A binder for this site has to solve two chemical problems at once. The surface, formed mainly by helices and strands, mixes nonpolar side chains with polar and charged ones, so the binder must cover the former without leaving the latter short of hydrogen-bond partners. The target is a twin-arginine translocation signal domain-containing protein from Acidobacteriota, and the binder is a nanobody with three binding loops, CDR1 to CDR3.

Target sequence: MNRRNYLKTMAVAGAATAAVGEAAGAPPIQLHVDLDVEAAKEKELVSNFQTIFKPTISKQPGFVEVKLMKLRKAMKGSAPANTSYRLLISFQTEEQRVTWVATADHQRVWPSIEKNLKGDKFSAVLFDLA

Starting nanobody: EVQLVESGGGLVQPGGSLTLSCAASGFDFKRYIMAWYRQAPGKKRELVAYILVDGSTNYMDSVKGRFTISRDNAKNSVYLQMNSLRAEDTAVYYCAKGDGFGSPRSDSDYNYWGQGTLVTVSS

This is the structural model for those sequences.
Amino acid sequence: MNRRNYLKTMAVAGAATAAVGEAAGAPPIQLHVDLDVEAAKEKELVSNFQTIFKPTISKQPGFVEVKLMKLRKAMKGSAPANTSYRLLISFQTEEQRVTWVATADHQRVWPSIEKNLKGDKFSAVLFDLA
Amino acid sequence: EVQLVESGGGLVQPGGSLTLSCAASGFDFKRYIMAWYRQAPGKKRELVAYILVDGSTNYMDSVKGRFTISRDNAKNSVYLQMNSLRAEDTAVYYCAKGDGFGSPRSDSDYNYWGQGTLVTVSS
Repeated sequence: MNRRNYLKTMAVAGAATAAVGEAAGAPPIQLHVDLDVEAAKEKELVSNFQTIFKPTISKQPGFVEVKLMKLRKAMKGSAPANTSYRLLISFQTEEQRVTWVATADHQRVWPSIEKNLKGDKFSAVLFDLA
Repeated sequence: EVQLVESGGGLVQPGGSLTLSCAASGFDFKRYIMAWYRQAPGKKRELVAYILVDGSTNYMDSVKGRFTISRDNAKNSVYLQMNSLRAEDTAVYYCAKGDGFGSPRSDSDYNYWGQGTLVTVSS
């Protein structure tokens, strides 16, 4: 079976790309972005995430998931410095995530998150899923 | 290793034109924001133009309508077409590669830089 006829088989399966990926493919990556949010802007942050950022990133090639999470408390050890929220971003590959950052869509919607931060600072770490 | 090599600078009269080129290697060029910066004698380095992966561009106000940034992903190259050149365009021009985070608004958003090419505009 050659690549030209692959689409018919994959279309019938619906999620055939995911199934093929599960069997042999690399697991997705996760970017954890620590946000130091101005307390007065928390409602605006959450609203902008739900109505502006999430709908846009969700359409991007390789998108897996995005979550905005509020730090509740440190359970053991110190909480991450300057972190009141964490933005979890997952793509199938790092190349797709890098591409997303470089798009006009990202440049249009990222400010809706960034403007809610103290001093426009954030930190980020990238994880491979083990 | 990431390398950015600028070329095309030189001496030109006011009203003239030059095309700057930047040959990139050592990274997946098509996935990164690319930019041109310039630094005139005694001044801070300033953003001239940047280009996104989808071809969208942004220019500093003083060069709008005169300069055009473009990219060729097949040749791993970014260009700056400079028309209607003025004395104040005299500077060393640098190519820069985006860092894969944030917005392309400051020097800190670019993690690799070329050595620069000198453009001199004088009669």

Residues are numbered sequentially along each chain, not by an antibody scheme. Each step edits the best design so far, called the parent sequence. All structures and outcomes come from computation, and none from experiment.

## Step 1: N111D

Predicted affinity for the target after N111D is essentially unchanged. Neither asparagine nor aspartate makes a steady target contact from this CDR3 position, so the new negative charge has no evident partner. The edit is not kept.

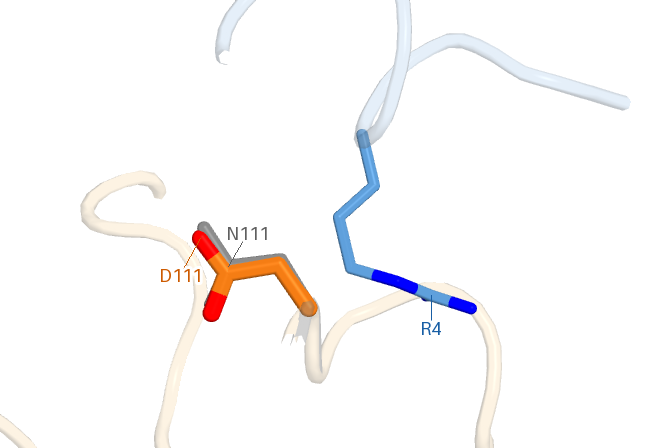
N111D near target Arg4, with the old binder laid onto the new pose, the old side chain in gray, the new one in orange and the target in blue. Throughout, dashed lines are the polar contacts of just the one model drawn; the description keeps to bonds found in a majority of the models.

## Step 2: L52N+V53K

Next to the parent sequence, the L52N+V53K variant is predicted to bind far worse. In the parent's CDR2, Leu52 rests against target Ala104 and Gln107, while Val53 covers target Ala102 and Thr103 and forms a backbone-to-backbone hydrogen bond with that alanine. The variant cannot be placed reliably and is discarded. Polar side chains probably suit this patch poorly, but neither edit can be blamed alone.

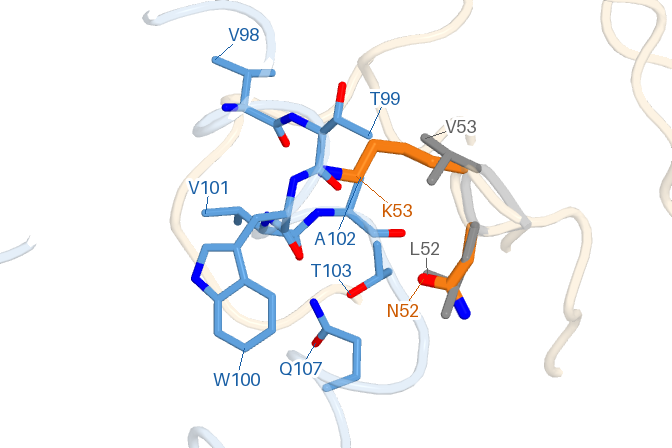
L52N+V53K laid onto the earlier pose, beside target residues Val98 to Thr103 and Gln107.

## Step 3: D54S

The computed binding call for D54S is a loss. Asp54 of CDR2 only grazes target Ala104, and serine makes no lasting contact. Binder Val53 also loses its packing on target Thr103, which suggests that position 54 influences how its neighbour sits. The aspartate stays.

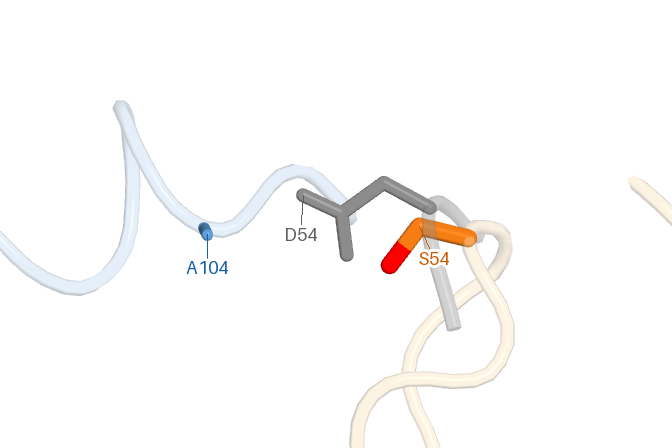
D54S beside target Ala104.

## Step 4: R31D

Modelled affinity after R31D is reduced. Arg31 of CDR1 lies against target Glu95 and hydrogen-bonds to its backbone and to target Thr99. The variant has no dependable pose, but aspartate is probably too short to replace these contacts, and it would bring a negative charge toward the glutamate. The edit is dropped.

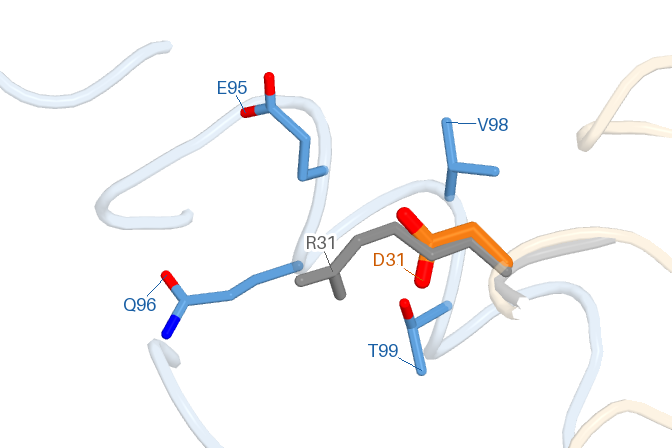
R31D laid onto the earlier pose, with target Glu95, Gln96, Val98 and Thr99.

## Step 5: G100L

Compared with the parent sequence, the G100L variant is expected to bind far worse. Gly100 of CDR3 hydrogen-bonds through its backbone to target Arg97, and with leucine no convincing complex emerges. Glycine takes little room and adopts backbone angles that other residues resist, and either property could matter here. It is retained.

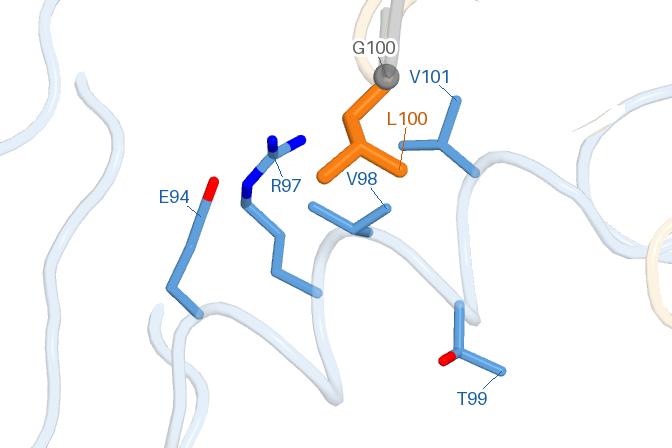
G100L laid onto the earlier pose, among target Glu94, Arg97, Val98, Thr99 and Val101.

## Step 6: L52T+G100I

The binding prediction for L52T+G100I is a large loss. Threonine shortens the side chain that meets target Ala104 and Gln107, while isoleucine adds bulk where the binder backbone bonds to target Arg97. The pose is uncertain, and the pair is rejected. The result fits the need for glycine suggested by step 5, although both edits may contribute.

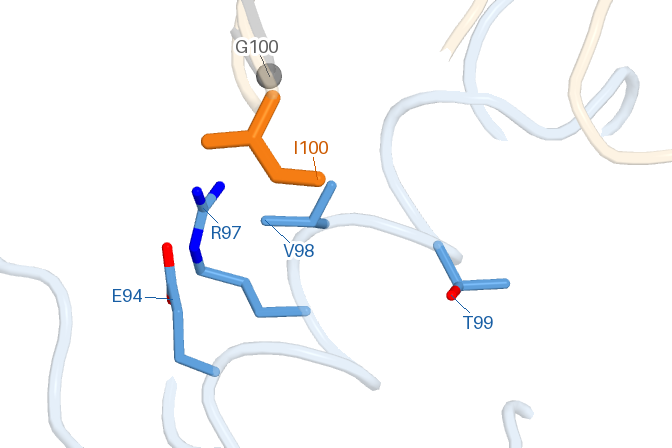
G100I laid onto the earlier pose, with target Glu94, Arg97, Val98 and Thr99.

## Step 7: R31T+S103H

Affinity after R31T+S103H is predicted to fall. The edits remove the arginine that reaches target Glu95 and Thr99, and replace the CDR3 serine that hydrogen-bonds to target Gln107 with a larger ring. Either could disturb a polar contact, but no trustworthy pose is available to tell them apart. Neither is carried forward.

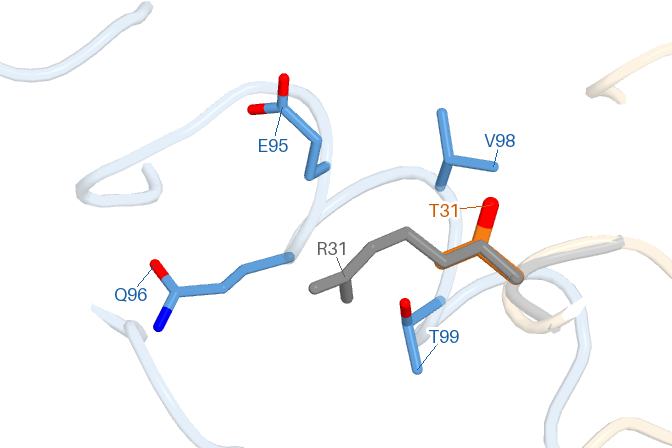
R31T laid onto the earlier pose, near target Glu95, Gln96, Val98 and Thr99.

## Step 8: D54Y

Next to the parent sequence, the D54Y variant is modelled to bind about equally well. Tyrosine packs against target Thr103, whereas aspartate only brushes target Ala104. Read alongside step 3, this suggests that the charge is dispensable, and that tyrosine supplies some support that the small serine cannot. With no clear gain, the parent sequence stands.

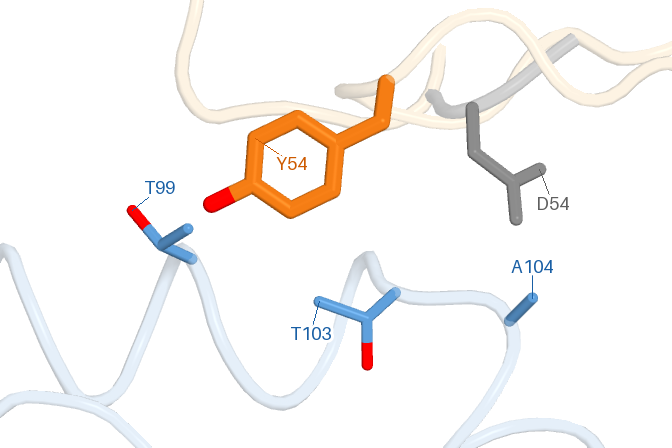
D54Y with target Thr99, Thr103 and Ala104.

## Step 9: I33L

The computed call for I33L is no appreciable change in binding. Both isomers pack against target Ala102 from CDR1, so the position appears to tolerate a different branching pattern. Binder Tyr50 gains contact with target Gln107, but an added contact need not bring a net benefit. Isoleucine is kept.

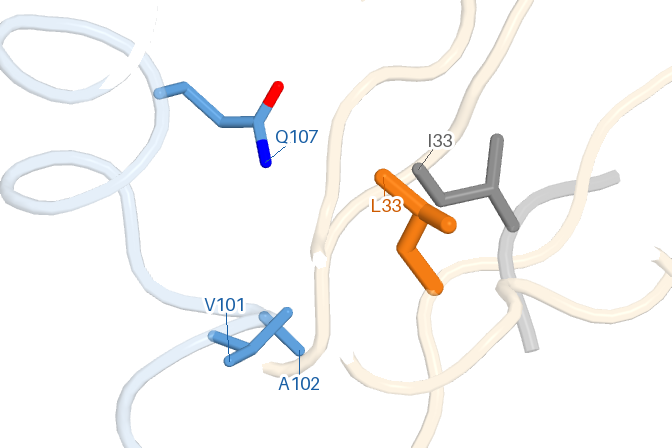
I33L with target Val101, Ala102 and Gln107.

## Step 10: N58T+N111D

Expected affinity after N58T+N111D is about the same. Position 58 in CDR2 and position 111 in CDR3 make no persistent contact with the target before or after editing, which is consistent with a neutral result. The pair is not adopted.

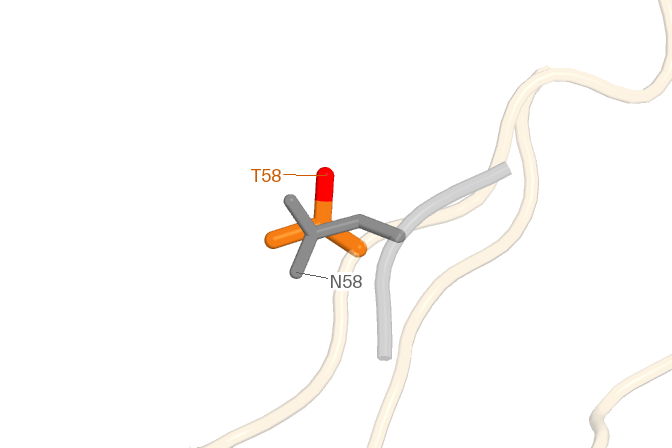
N58T, with no target residue close enough to be drawn.

## Step 11: L52W

Relative to the parent sequence, the L52W variant is predicted to bind far worse. Binder Leu52 fits against target Ala104 and Gln107, whereas the tryptophan variant finds no well-defined pose. Both side chains are hydrophobic, so the likely difficulty is the size and rigid shape of the indole ring. Leucine remains.

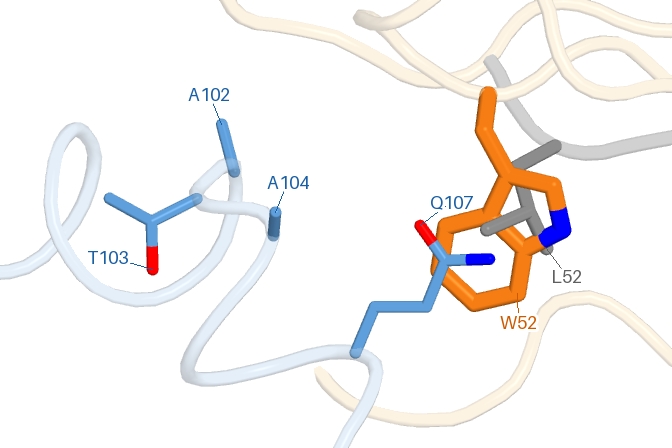
L52W beside target Ala102, Thr103, Ala104 and Gln107.

## Step 12: V53I+D99R

The modelled binding call for V53I+D99R is a large gain. Binder Ile53 preserves the backbone hydrogen bond and packing with target Ala102, and now lies against target Thr99 in place of Thr103. Its extra carbon may fill the space along the helix more closely.

Binder position 99, in CDR3, has no steady target contact as either aspartate or arginine, although reversing its charge could affect loop shape or longer-range electrostatics. The credit cannot be divided, and both edits enter the parent sequence.

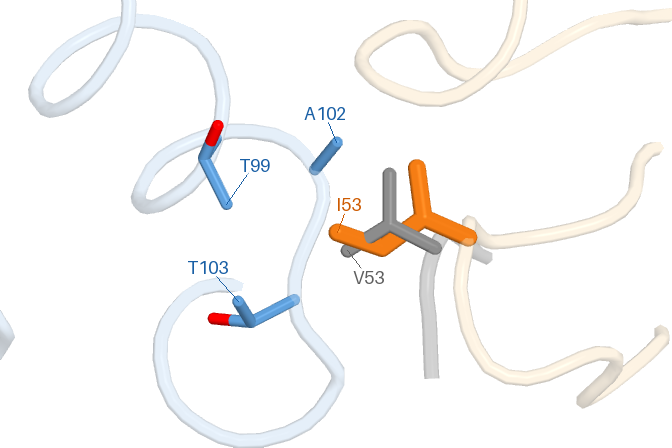
V53I with target Thr99, Ala102 and Thr103.

## Step 13: P104A

Predicted affinity after P104A is greatly improved. Pro104 of CDR3 simply packs against target Gln107, whereas alanine forms a backbone hydrogen bond to it. Elsewhere, the backbone of binder Gly102 now bonds to the same glutamine, binder Ile33 packs against it, and binder Phe101 reaches target Trp110.

Proline restricts the backbone and lacks an amide hydrogen. Replacing it plausibly lets the loop settle around the glutamine, which would explain why the effects spread beyond one residue. The edit joins the parent sequence.

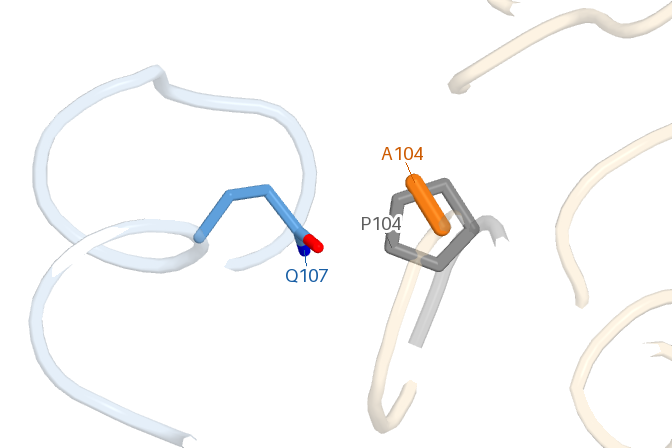
P104A beside target Gln107.

## Step 14: G102V

Next to the updated parent sequence, the G102V variant is computed to bind far worse. Valine packs against target Trp110 and Phe122, but the backbone hydrogen bond from this CDR3 position moves from target Gln107 to His106. Binder Ile33 and Ala104 also lose their respective packing and hydrogen bond with the glutamine, and binder Phe101 leaves the tryptophan. The new packing seems to displace a better arrangement, and the edit is rejected.

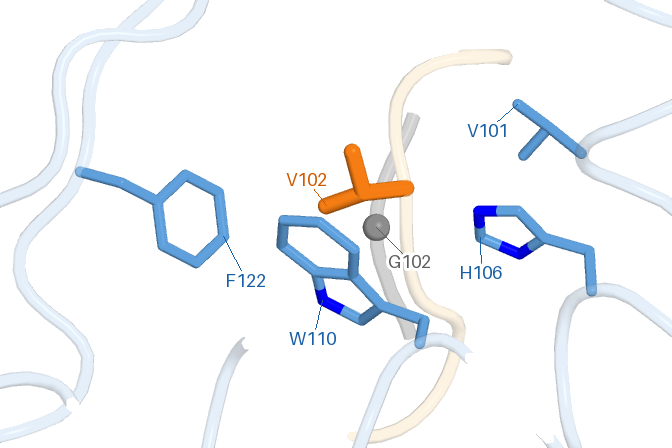
G102V among target Val101, His106, Trp110 and Phe122.

## Step 15: G102I+A104P

The predicted binding call for G102I+A104P is a large loss. Binder Ile102 meets target Trp110 and Phe122, but both edited positions lose their backbone bonds to target Gln107, and the restored proline makes no steady contact. The pose shifts, separating binder Ile33, Ile53 and Phe101 from target Gln107, Thr99 and Val33, respectively. Undoing step 13 probably contributes, though this pair does not isolate the cost. Neither edit is kept.

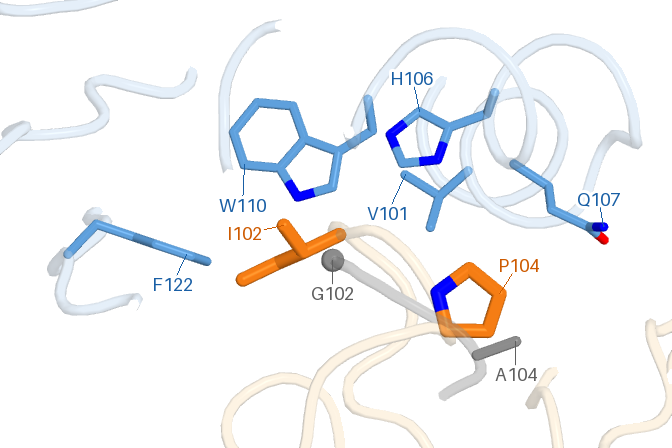
G102I+A104P with target Val101, His106, Gln107, Trp110 and Phe122.

## Step 16: I33Q

Computed affinity after I33Q is reduced. Binder Ile33 packs against target Ala102 and Gln107, while glutamine merely skims target Val101 and Ala102. New packing between binder Ala104 and target Gln107 does not make up the difference. Since leucine is tolerated in step 9, on an earlier parent, the position appears to prefer a nonpolar side chain. Isoleucine stays.

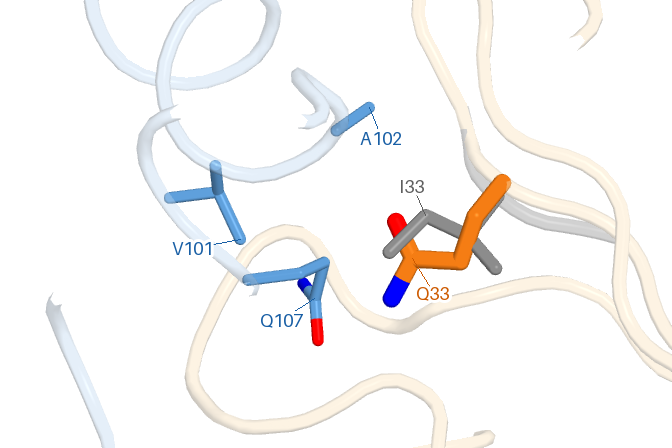
I33Q with target Val101, Ala102 and Gln107.

## Step 17: G102I

Compared with the parent sequence, the G102I variant is expected to bind far worse. Isoleucine packs against target Leu31, Val33, Trp110 and Phe122, and its backbone bonds to target His106 instead of Gln107. Meanwhile, binder Ile33, Ile53 and Phe101 lose their packing on target Gln107, Thr99 and Leu31, respectively.

The edit is therefore damaging even without the proline of step 15, and it is discarded. Like valine, isoleucine seems to compete for the surface that binder Phe101 already covers and to draw the loop away from the glutamine.

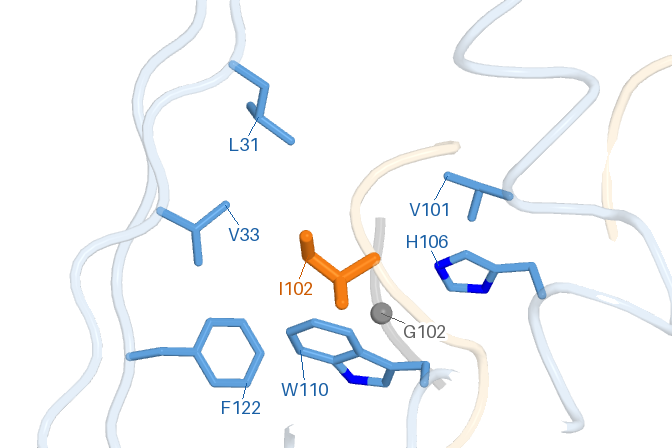
G102I among target Leu31, Val33, Val101, His106, Trp110 and Phe122.

## The resulting design

The best design is the parent sequence established in step 13, which carries V53I+D99R+P104A. It is predicted to bind far better than the starting nanobody, and its interface is modelled with confidence.

Final nanobody: EVQLVESGGGLVQPGGSLTLSCAASGFDFKRYIMAWYRQAPGKKRELVAYILIDGSTNYMDSVKGRFTISRDNAKNSVYLQMNSLRAEDTAVYYCAKGRGFGSARSDSDYNYWGQGTLVTVSS

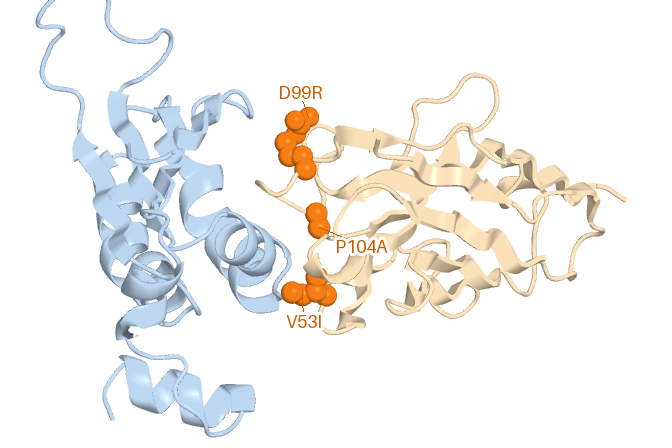
The whole final complex, with the target in pale blue, the binder in pale orange and the side chains changed by V53I+D99R+P104A as orange spheres.

The predictions favor medium-sized aliphatic side chains over the target's helical surface and the loop within it. Binder Ile33, Leu52 and Ile53 together cover target Thr99, Ala102, Ala104 and Gln107, with a backbone hydrogen bond securing Ile53, whose benefit is seen only in company with D99R. Nearby, the long, basic Arg31 of the binder engages target Glu95 and Thr99. Binder Tyr32 rests on target Val98, and binder Phe101 covers the hydrophobic patch of target Leu31, Val33, Trp110, Phe122 and Ala124, although no edit tests either aromatic residue. Also untested is a possible repulsion between binder Asp109 and target Glu114.

Around that phenylalanine, the predictions favor small CDR3 residues that let the backbone make the hydrogen bonds: Gly100 for target Arg97, and Gly102 and Ala104 for target Gln107. In the binder, they argue against bulk at either glycine, proline at 104, tryptophan at 52, aspartate at 31, serine at 54 and polar replacements in the aliphatic group. Above all, they disfavor extra hydrophobic packing that comes at the expense of the contacts around target Gln107.